Researcher: This site mixes greasy aromatic and proline rings with glutamines and charged groups, so an antibody has to cover the former without leaving the latter short of polar partners. It lies on a BlaI/MecI/CopY family transcriptional regulator from Saprospirales.

The target sequence is MKVENQEKVPTASELEILQILWQFGPQAVRFVNDEINKIKPGTGYTTTLKIMQNMLDKGFLDRVIQDRNHIYRPSSPQQETQQKLLNEFVDAAYRGSAASLVIQALGHGKTSAEELEEIKKMIRRIEEEKSNSNSN

The starting antibody Fv is VH: QVQLVESGGGLVKPGGSLRLSCAASGFTFSLNQMTWIRQAPGQGLEWVSYIDPTSSLIYYADSVKGRFTISRDNAKNSLFLQMNSLRVEDTAVYYCARAGPMLYFDVWGQGTTVTVSS VL: DIQMTQSPSSLSASVGDRVTITCRASQSIRKFLNWYQQKPGKAPKLLIYAANFLQSGVPSRFSGSGSGTDFTLTISSLQPEDFATYYCQQGYYLNSWTFGQGTRLEIK

Here is the predicted structure of the unmutated complex.
Amino acid sequence: MKVENQEKVPTASELEILQILWQFGPQAVRFVNDEINKIKPGTGYTTTLKIMQNMLDKGFLDRVIQDRNHIYRPSSPQQETQQKLLNEFVDAAYRGSAASLVIQALGHGKTSAEELEEIKKMIRRIEEEKSNSNSN
Amino acid sequence: QVQLVESGGGLVKPGGSLRLSCAASGFTFSLNQMTWIRQAPGQGLEWVSYIDPTSSLIYYADSVKGRFTISRDNAKNSLFLQMNSLRVEDTAVYYCARAGPMLYFDVWGQGTTVTVSS
Amino acid sequence: DIQMTQSPSSLSASVGDRVTITCRASQSIRKFLNWYQQKPGKAPKLLIYAANFLQSGVPSRFSGSGSGTDFTLTISSLQPEDFATYYCQQGYYLNSWTFGQGTRLEIK
């Protein structure tokens, strides 16, 4: 079994924890549990602890021990996690074809001429970046 | 436009005190981690202190621990550094900086100069 | 204490050259490595965060790579405005956001 790919995308509960840590910086489990309880009252400390320990094992969090406090933080920037979530969606719904997703979104939506021009600019930048990368 | 502006630097004798301020604008200050970084004349960068958005997690470099106190006033979009028992080796330009989630410093002020000499 | 060592301490290069600056951590810092540019009399400017993510507004000729203990900053085609001192900085250990000693780049 190829477990690595299944462990690269956070669950909904894991994403909630990541969003707290992206917003507030490195924090102890108590802080995270208190913030979760503002949204989901009744969430137990040990539940949050177990989720965060599993996230450590999955590589979503890093833990540092400072003055006997266990402090957690995200292992990756938010944009990297968002990209992984997008990739998972594309794989599941579009058989790994990002082009199919983009084509369907443009063909379905009410893309203005202004939005279309911005998309063209992004495509040109991507092509330029690939050219610069190949030229070493 | 995102901006950080430090103030409160000056000349002080060894053993003296100064309070540095940093005014933030153009972003939601209360949601952001903040730090102080200093640079002695002709030297490299040295991290000084860190504070999270809620002041629940605070760290100091060993060189300033016990002498410096970082604080923030989220209602006034302000960061502070109280510097006590100043030493000649505290002479530096002090920068206020915003820290990102991966503890990179993405916005810097122009700095305020502290000179400690007899 | 974690030590961050940059190489070289200084270098000279010509416009158009490919320049590589390295940073070595005394312990693993995973991908918690950031790069800054500082011009004389100015505050530092973030170039690269988390080892290889380009900060907004930074030219694409700048790139970063590495993980663990060994990291590189690369300028693919040096421009006259790239004269500066470059610093690496680790963000893994929370009570010692340690900077490297700097690499002074002269354009000649």

Numbering is sequential along each chain. How are mutations assessed?

Modeller: All structures and effects on binding here are computed rather than measured. Each variant is compared with the template, the best design so far.

Researcher: Heavy-chain Q33 packs on target F24 and G25, and light-chain L94 on target P26 and I71. What do Q33I and L94Y do together?

Modeller: They are predicted to impair binding, so neither is kept. I33 only grazes the target, while Y94 trades P26 for Q66. Looser packing may be responsible, but the two effects cannot be separated.

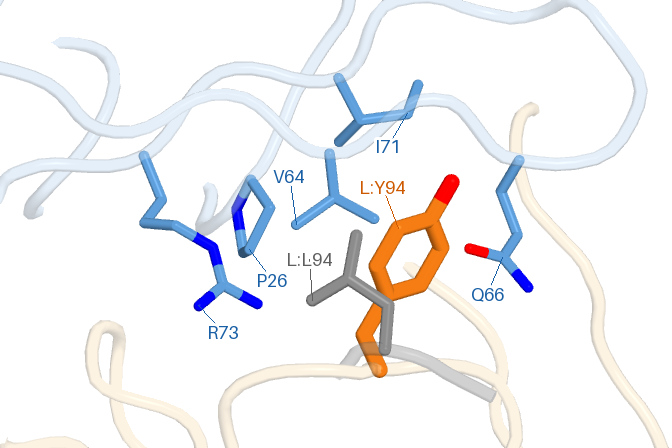
Light-chain L94Y near target P26, Q66 and I71, with the old side chain gray, the new one orange and target residues blue. Only one of the repeated predictions is pictured each time, with dashes for its possible hydrogen bonds; only those that persist from model to model count as bonds in the text.

Researcher: Heavy-chain D52, in CDR-H2, hydrogen-bonds to target Q27. What about D52E?

Modeller: That variant is predicted to bind worse and is dropped. E52 merely brushes target F24 and Q27. The charge is the same, but the extra methylene probably carries the carboxylate out of hydrogen-bonding position.

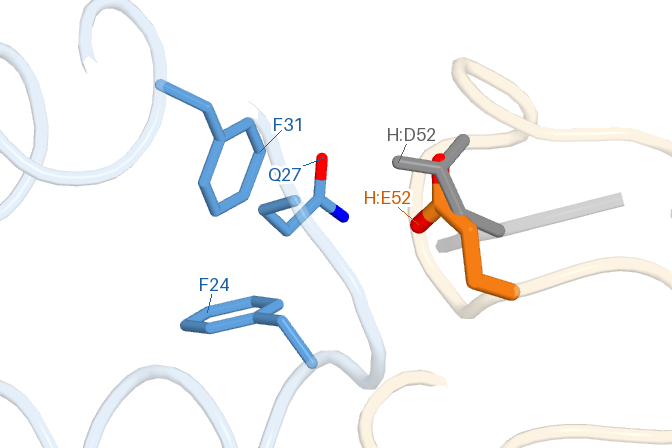
Heavy-chain D52E beside target F24, Q27 and F31.

Researcher: Light-chain F32, in CDR-L1, rests on target R73 and S75. And F32Y?

Modeller: Predicted binding is essentially unchanged, so F32 stays. The tyrosine hydrogen-bonds to target D62, R73 and the P74 backbone, while heavy-chain L57 loses target I71. The new bonds may only repay the cost of stripping water from the hydroxyl.

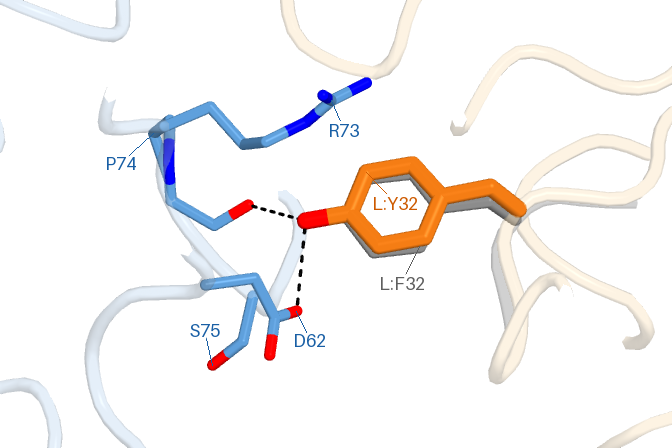
Light-chain F32Y among target D62, R73, P74 and S75.

Researcher: Heavy-chain P53, in CDR-H2, lies against target F24. What happens with P53N?

Modeller: It is predicted to improve binding and becomes the template. N53 still packs on F24, and heavy-chain Q33 loses target G25, so the contacts don't explain the gain. Removing proline's backbone constraint may let the loop settle better.

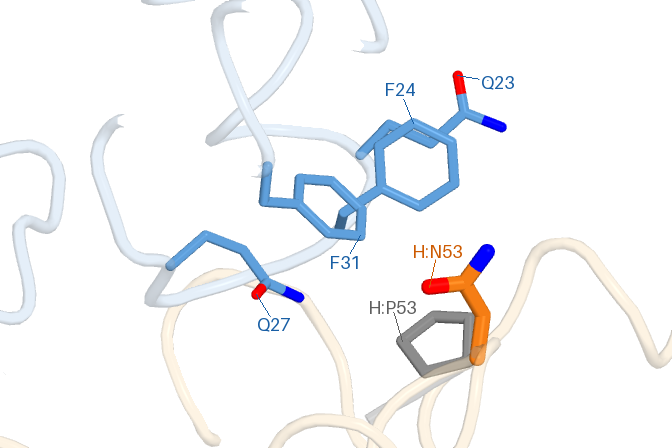
Heavy-chain P53N near target Q23, F24, Q27 and F31.

Researcher: Heavy-chain P101, in CDR-H3, now packs on target W22 and Q23, and light-chain F53 on target P77, Q79 and E80. How does P101L with F53Q fare?

Modeller: The pair is far less likely to bind, by the model, and is discarded. No reliable pose emerges, leaving no contacts to read. Leucine might crowd the CDR-H3 loop, or glutamine might miss the packing an aromatic ring provides.

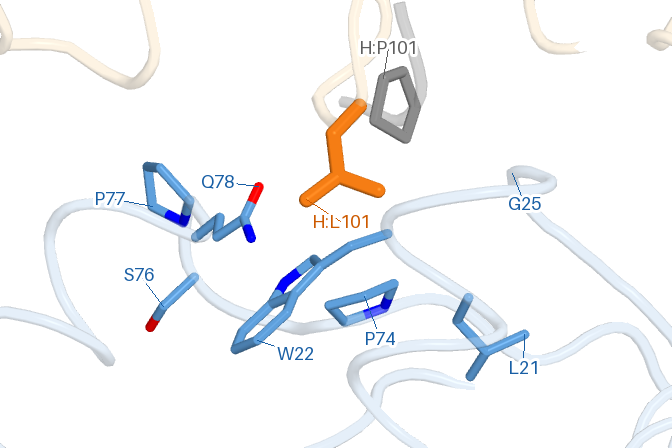
Heavy-chain P101L with target W22, G25, P77 and Q78.

Researcher: Take that same heavy-chain proline against target W22 and Q23. What does P101M do alone?

Modeller: It is expected to reduce affinity sharply, so the template stands. M101 keeps W22 and reaches target Q78 in place of Q23, while heavy-chain L57 loses target I71. Methionine suits tryptophan chemically, so the likelier trouble is too little room.

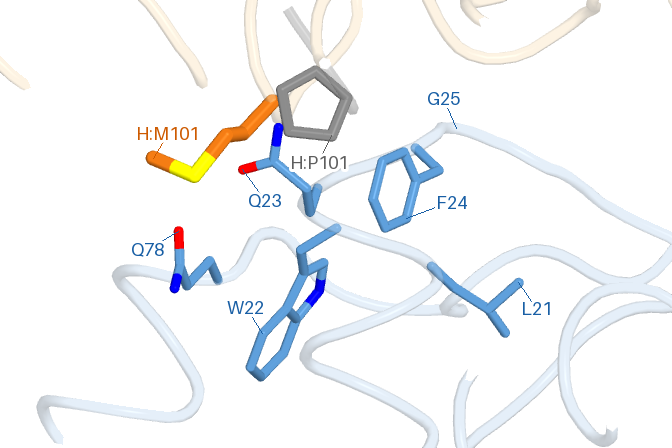
Heavy-chain P101M beside target W22, Q23 and Q78.

Researcher: Light-chain F32 still packs on target R73 and S75. What does F32Y do now that heavy-chain N53 is present?

Modeller: Again it is predicted to preserve binding, and it is not adopted. Y32 hydrogen-bonds to target D62 and the P74 backbone and packs on R73. The ring common to both residues seems to matter more than the hydroxyl.

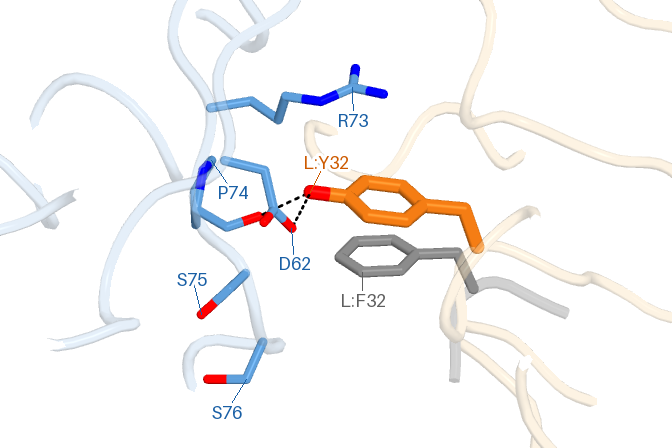
Light-chain F32Y with target D62, R73, P74 and S75.

Researcher: Suppose heavy-chain P101V is combined with light-chain L94Y. The proline touches target W22 and Q23, and the leucine target P26, V64 and I71.

Modeller: That is predicted to diminish binding greatly, and both are rejected. The complex has no dependable pose. Branched valine may fit poorly where proline's ring sat, but L94Y also appeared in an earlier setback and could contribute.

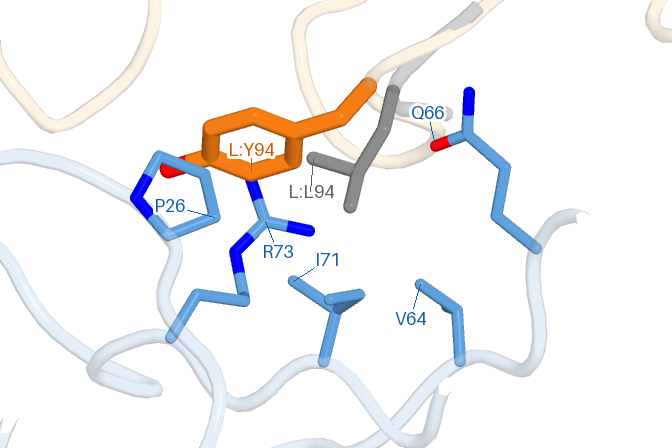
Light-chain L94Y near target P26, V64, Q66 and I71.

Researcher: Heavy-chain S56 skims target Q27 and F31, and light-chain N95 skims target Q66. What about S56T with N95I?

Modeller: Expected affinity stays about level, and the template is retained. T56 makes no lasting contact, while I95 packs on Q66. Light-chain Y49 and Y92 add packing on target Q79 and D62, respectively. Both mutated positions probably lie too near the rim to matter much.

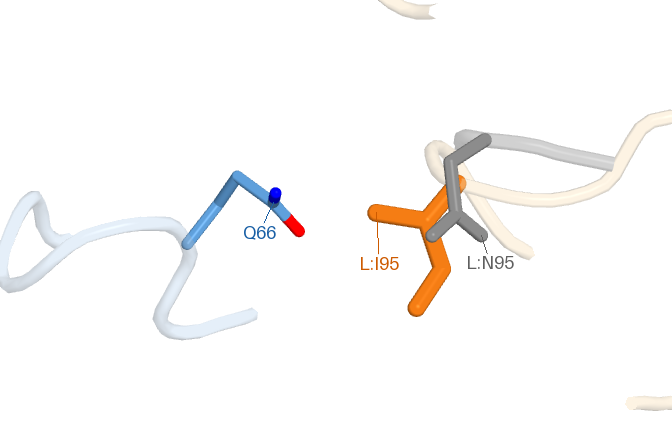
Light-chain N95I beside target Q66.

Researcher: And light-chain N95S alone, given the asparagine's faint contact with target Q66?

Modeller: It is about as likely to bind, by the model, and is not carried forward. Serine is just as loosely engaged with Q66, although light-chain Y92 gains packing on target D62. This CDR-L3 position appears tolerant.

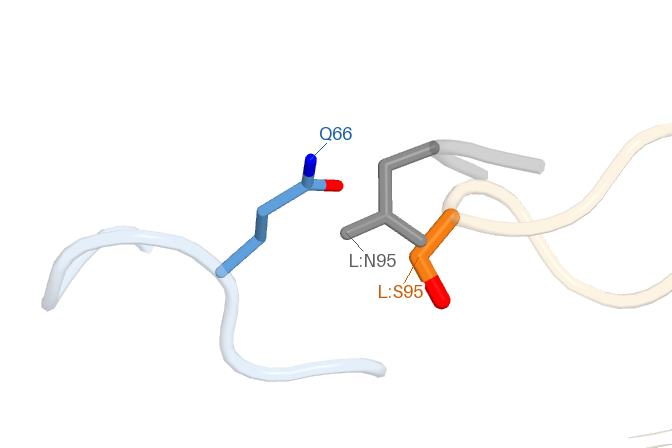
Light-chain N95S beside target Q66.

Researcher: What if heavy-chain P101G accompanies light-chain N95T? The old residues pack on target W22 and Q23 and graze target Q66, respectively.

Modeller: This variant is predicted to bind better and becomes the template. G101 lightly touches target L21 through P26, and T95 still grazes Q66. Heavy-chain Q33 gains a hydrogen bond to the target Q23 backbone, and heavy-chain M102 gains packing on target W22 and Q78, though light-chain F53 loses target P77. Glycine plausibly lets the loop sit closer, which would fit the results with larger residues, but its effect is not isolated from that of N95T.

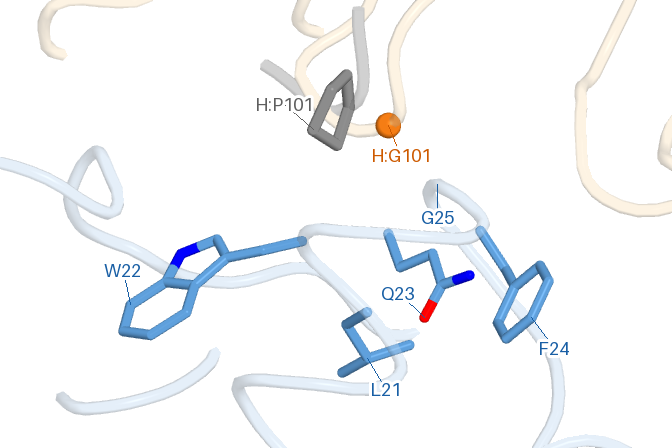
Heavy-chain P101G along target L21, W22, Q23, F24 and G25.

Researcher: Back at heavy-chain D52 and its hydrogen bond to target Q27, what does D52L do?

Modeller: The mutation is predicted to impair binding, so aspartate remains. Leucine cannot make that bond and hardly meets target F24, Q27 or F31. Heavy-chain L31 also loses target F24, and light-chain Y49 its hydrogen bond to target Q79. Together with D52E, this suggests that both polarity and length matter.

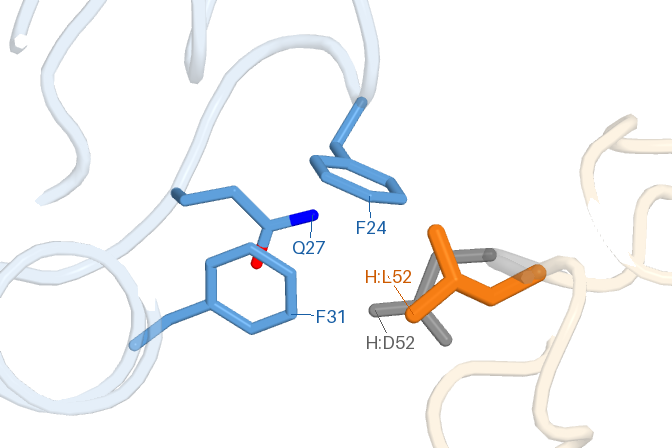
Heavy-chain D52L beside target F24, Q27 and F31.

Researcher: Heavy-chain G101 skirts target L21 through P26, and the backbone of light-chain G91 hydrogen-bonds to target R73. How do G101P and G91D fare?

Modeller: They are expected to reduce affinity, and both glycines stay. P101 brushes only target W22, and D91 keeps the backbone bond without forming a salt bridge to R73. Heavy-chain L31 gains a backbone hydrogen bond to target Q23, and light-chain T95 packs on target Q66, evidently without compensating. Either new side chain could be hindering a close fit.

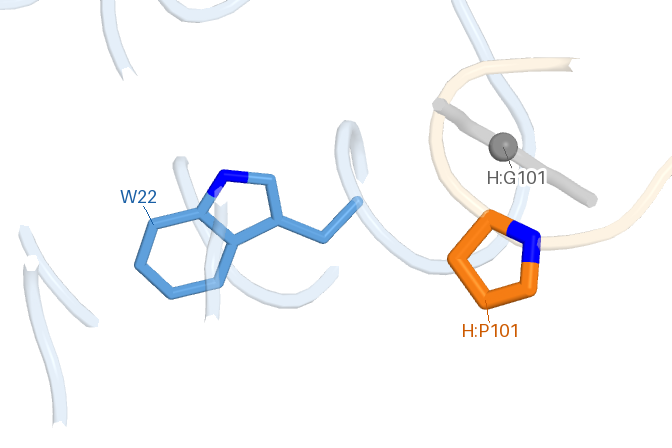
Heavy-chain G101P near target W22, with the old binder laid onto the new pose.

Researcher: Heavy-chain L31, in CDR-H1, packs on target F24. What about L31N together with light-chain G91D, at that backbone bond to target R73?

Modeller: The result is less likely to bind, by the model, and is set aside. Both contacts persist, so they offer no explanation. Asparagine may be a poorer partner for the ring, or an unpaired aspartate may be costly. G91D features in two setbacks, but never alone.

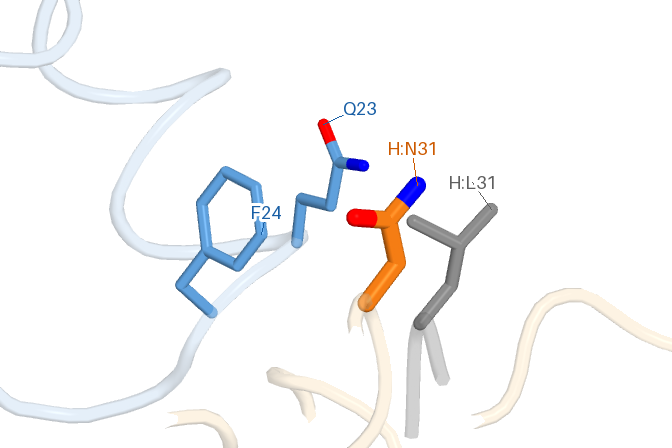
Heavy-chain L31N beside target Q23 and F24.

Researcher: Which design is best overall?

Modeller: The template with heavy-chain P53N and P101G and light-chain N95T. It is predicted to bind far better than the start, with moderate confidence in the modelled interface.

Its sequence is VH: QVQLVESGGGLVKPGGSLRLSCAASGFTFSLNQMTWIRQAPGQGLEWVSYIDNTSSLIYYADSVKGRFTISRDNAKNSLFLQMNSLRVEDTAVYYCARAGGMLYFDVWGQGTTVTVSS VL: DIQMTQSPSSLSASVGDRVTITCRASQSIRKFLNWYQQKPGKAPKLLIYAANFLQSGVPSRFSGSGSGTDFTLTISSLQPEDFATYYCQQGYYLTSWTFGQGTRLEIK

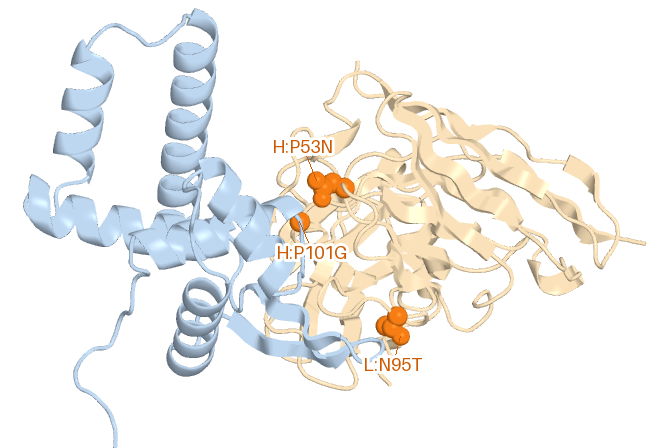
The final complex, with the target pale blue, the binder pale orange and side chains that differ from the start as orange spheres.

Researcher: So what does this target want from a binder?

Modeller: The predictions favor close packing around its rings. Heavy-chain L31, Q33 and N53 surround target F24, with asparagine preferred to proline at 53. Hydrophobic heavy-chain M102 covers target W22, P77 and Q78, L103 meets P26, and L57 meets I71. Glycine appears to suit heavy-chain 101.

They also favor well-placed polar partners: a short aspartate at heavy-chain 52 for target Q27, and heavy-chain Q33 for the target Q23 backbone. Light-chain R30 and K31 form salt bridges with target D62 and E80, the backbones of light-chain G91 and Y92 hold target R73, and light-chain Y49 bonds to target Q79, although several of these positions were never varied. Light-chain 32 accepts phenylalanine or tyrosine, and light-chain 95 seems permissive.

The predictions argue against bulk at heavy-chain 101 and a longer or nonpolar residue at heavy-chain 52. More tentatively, since they appear only in pairs, light-chain L94Y and G91D are best avoided too.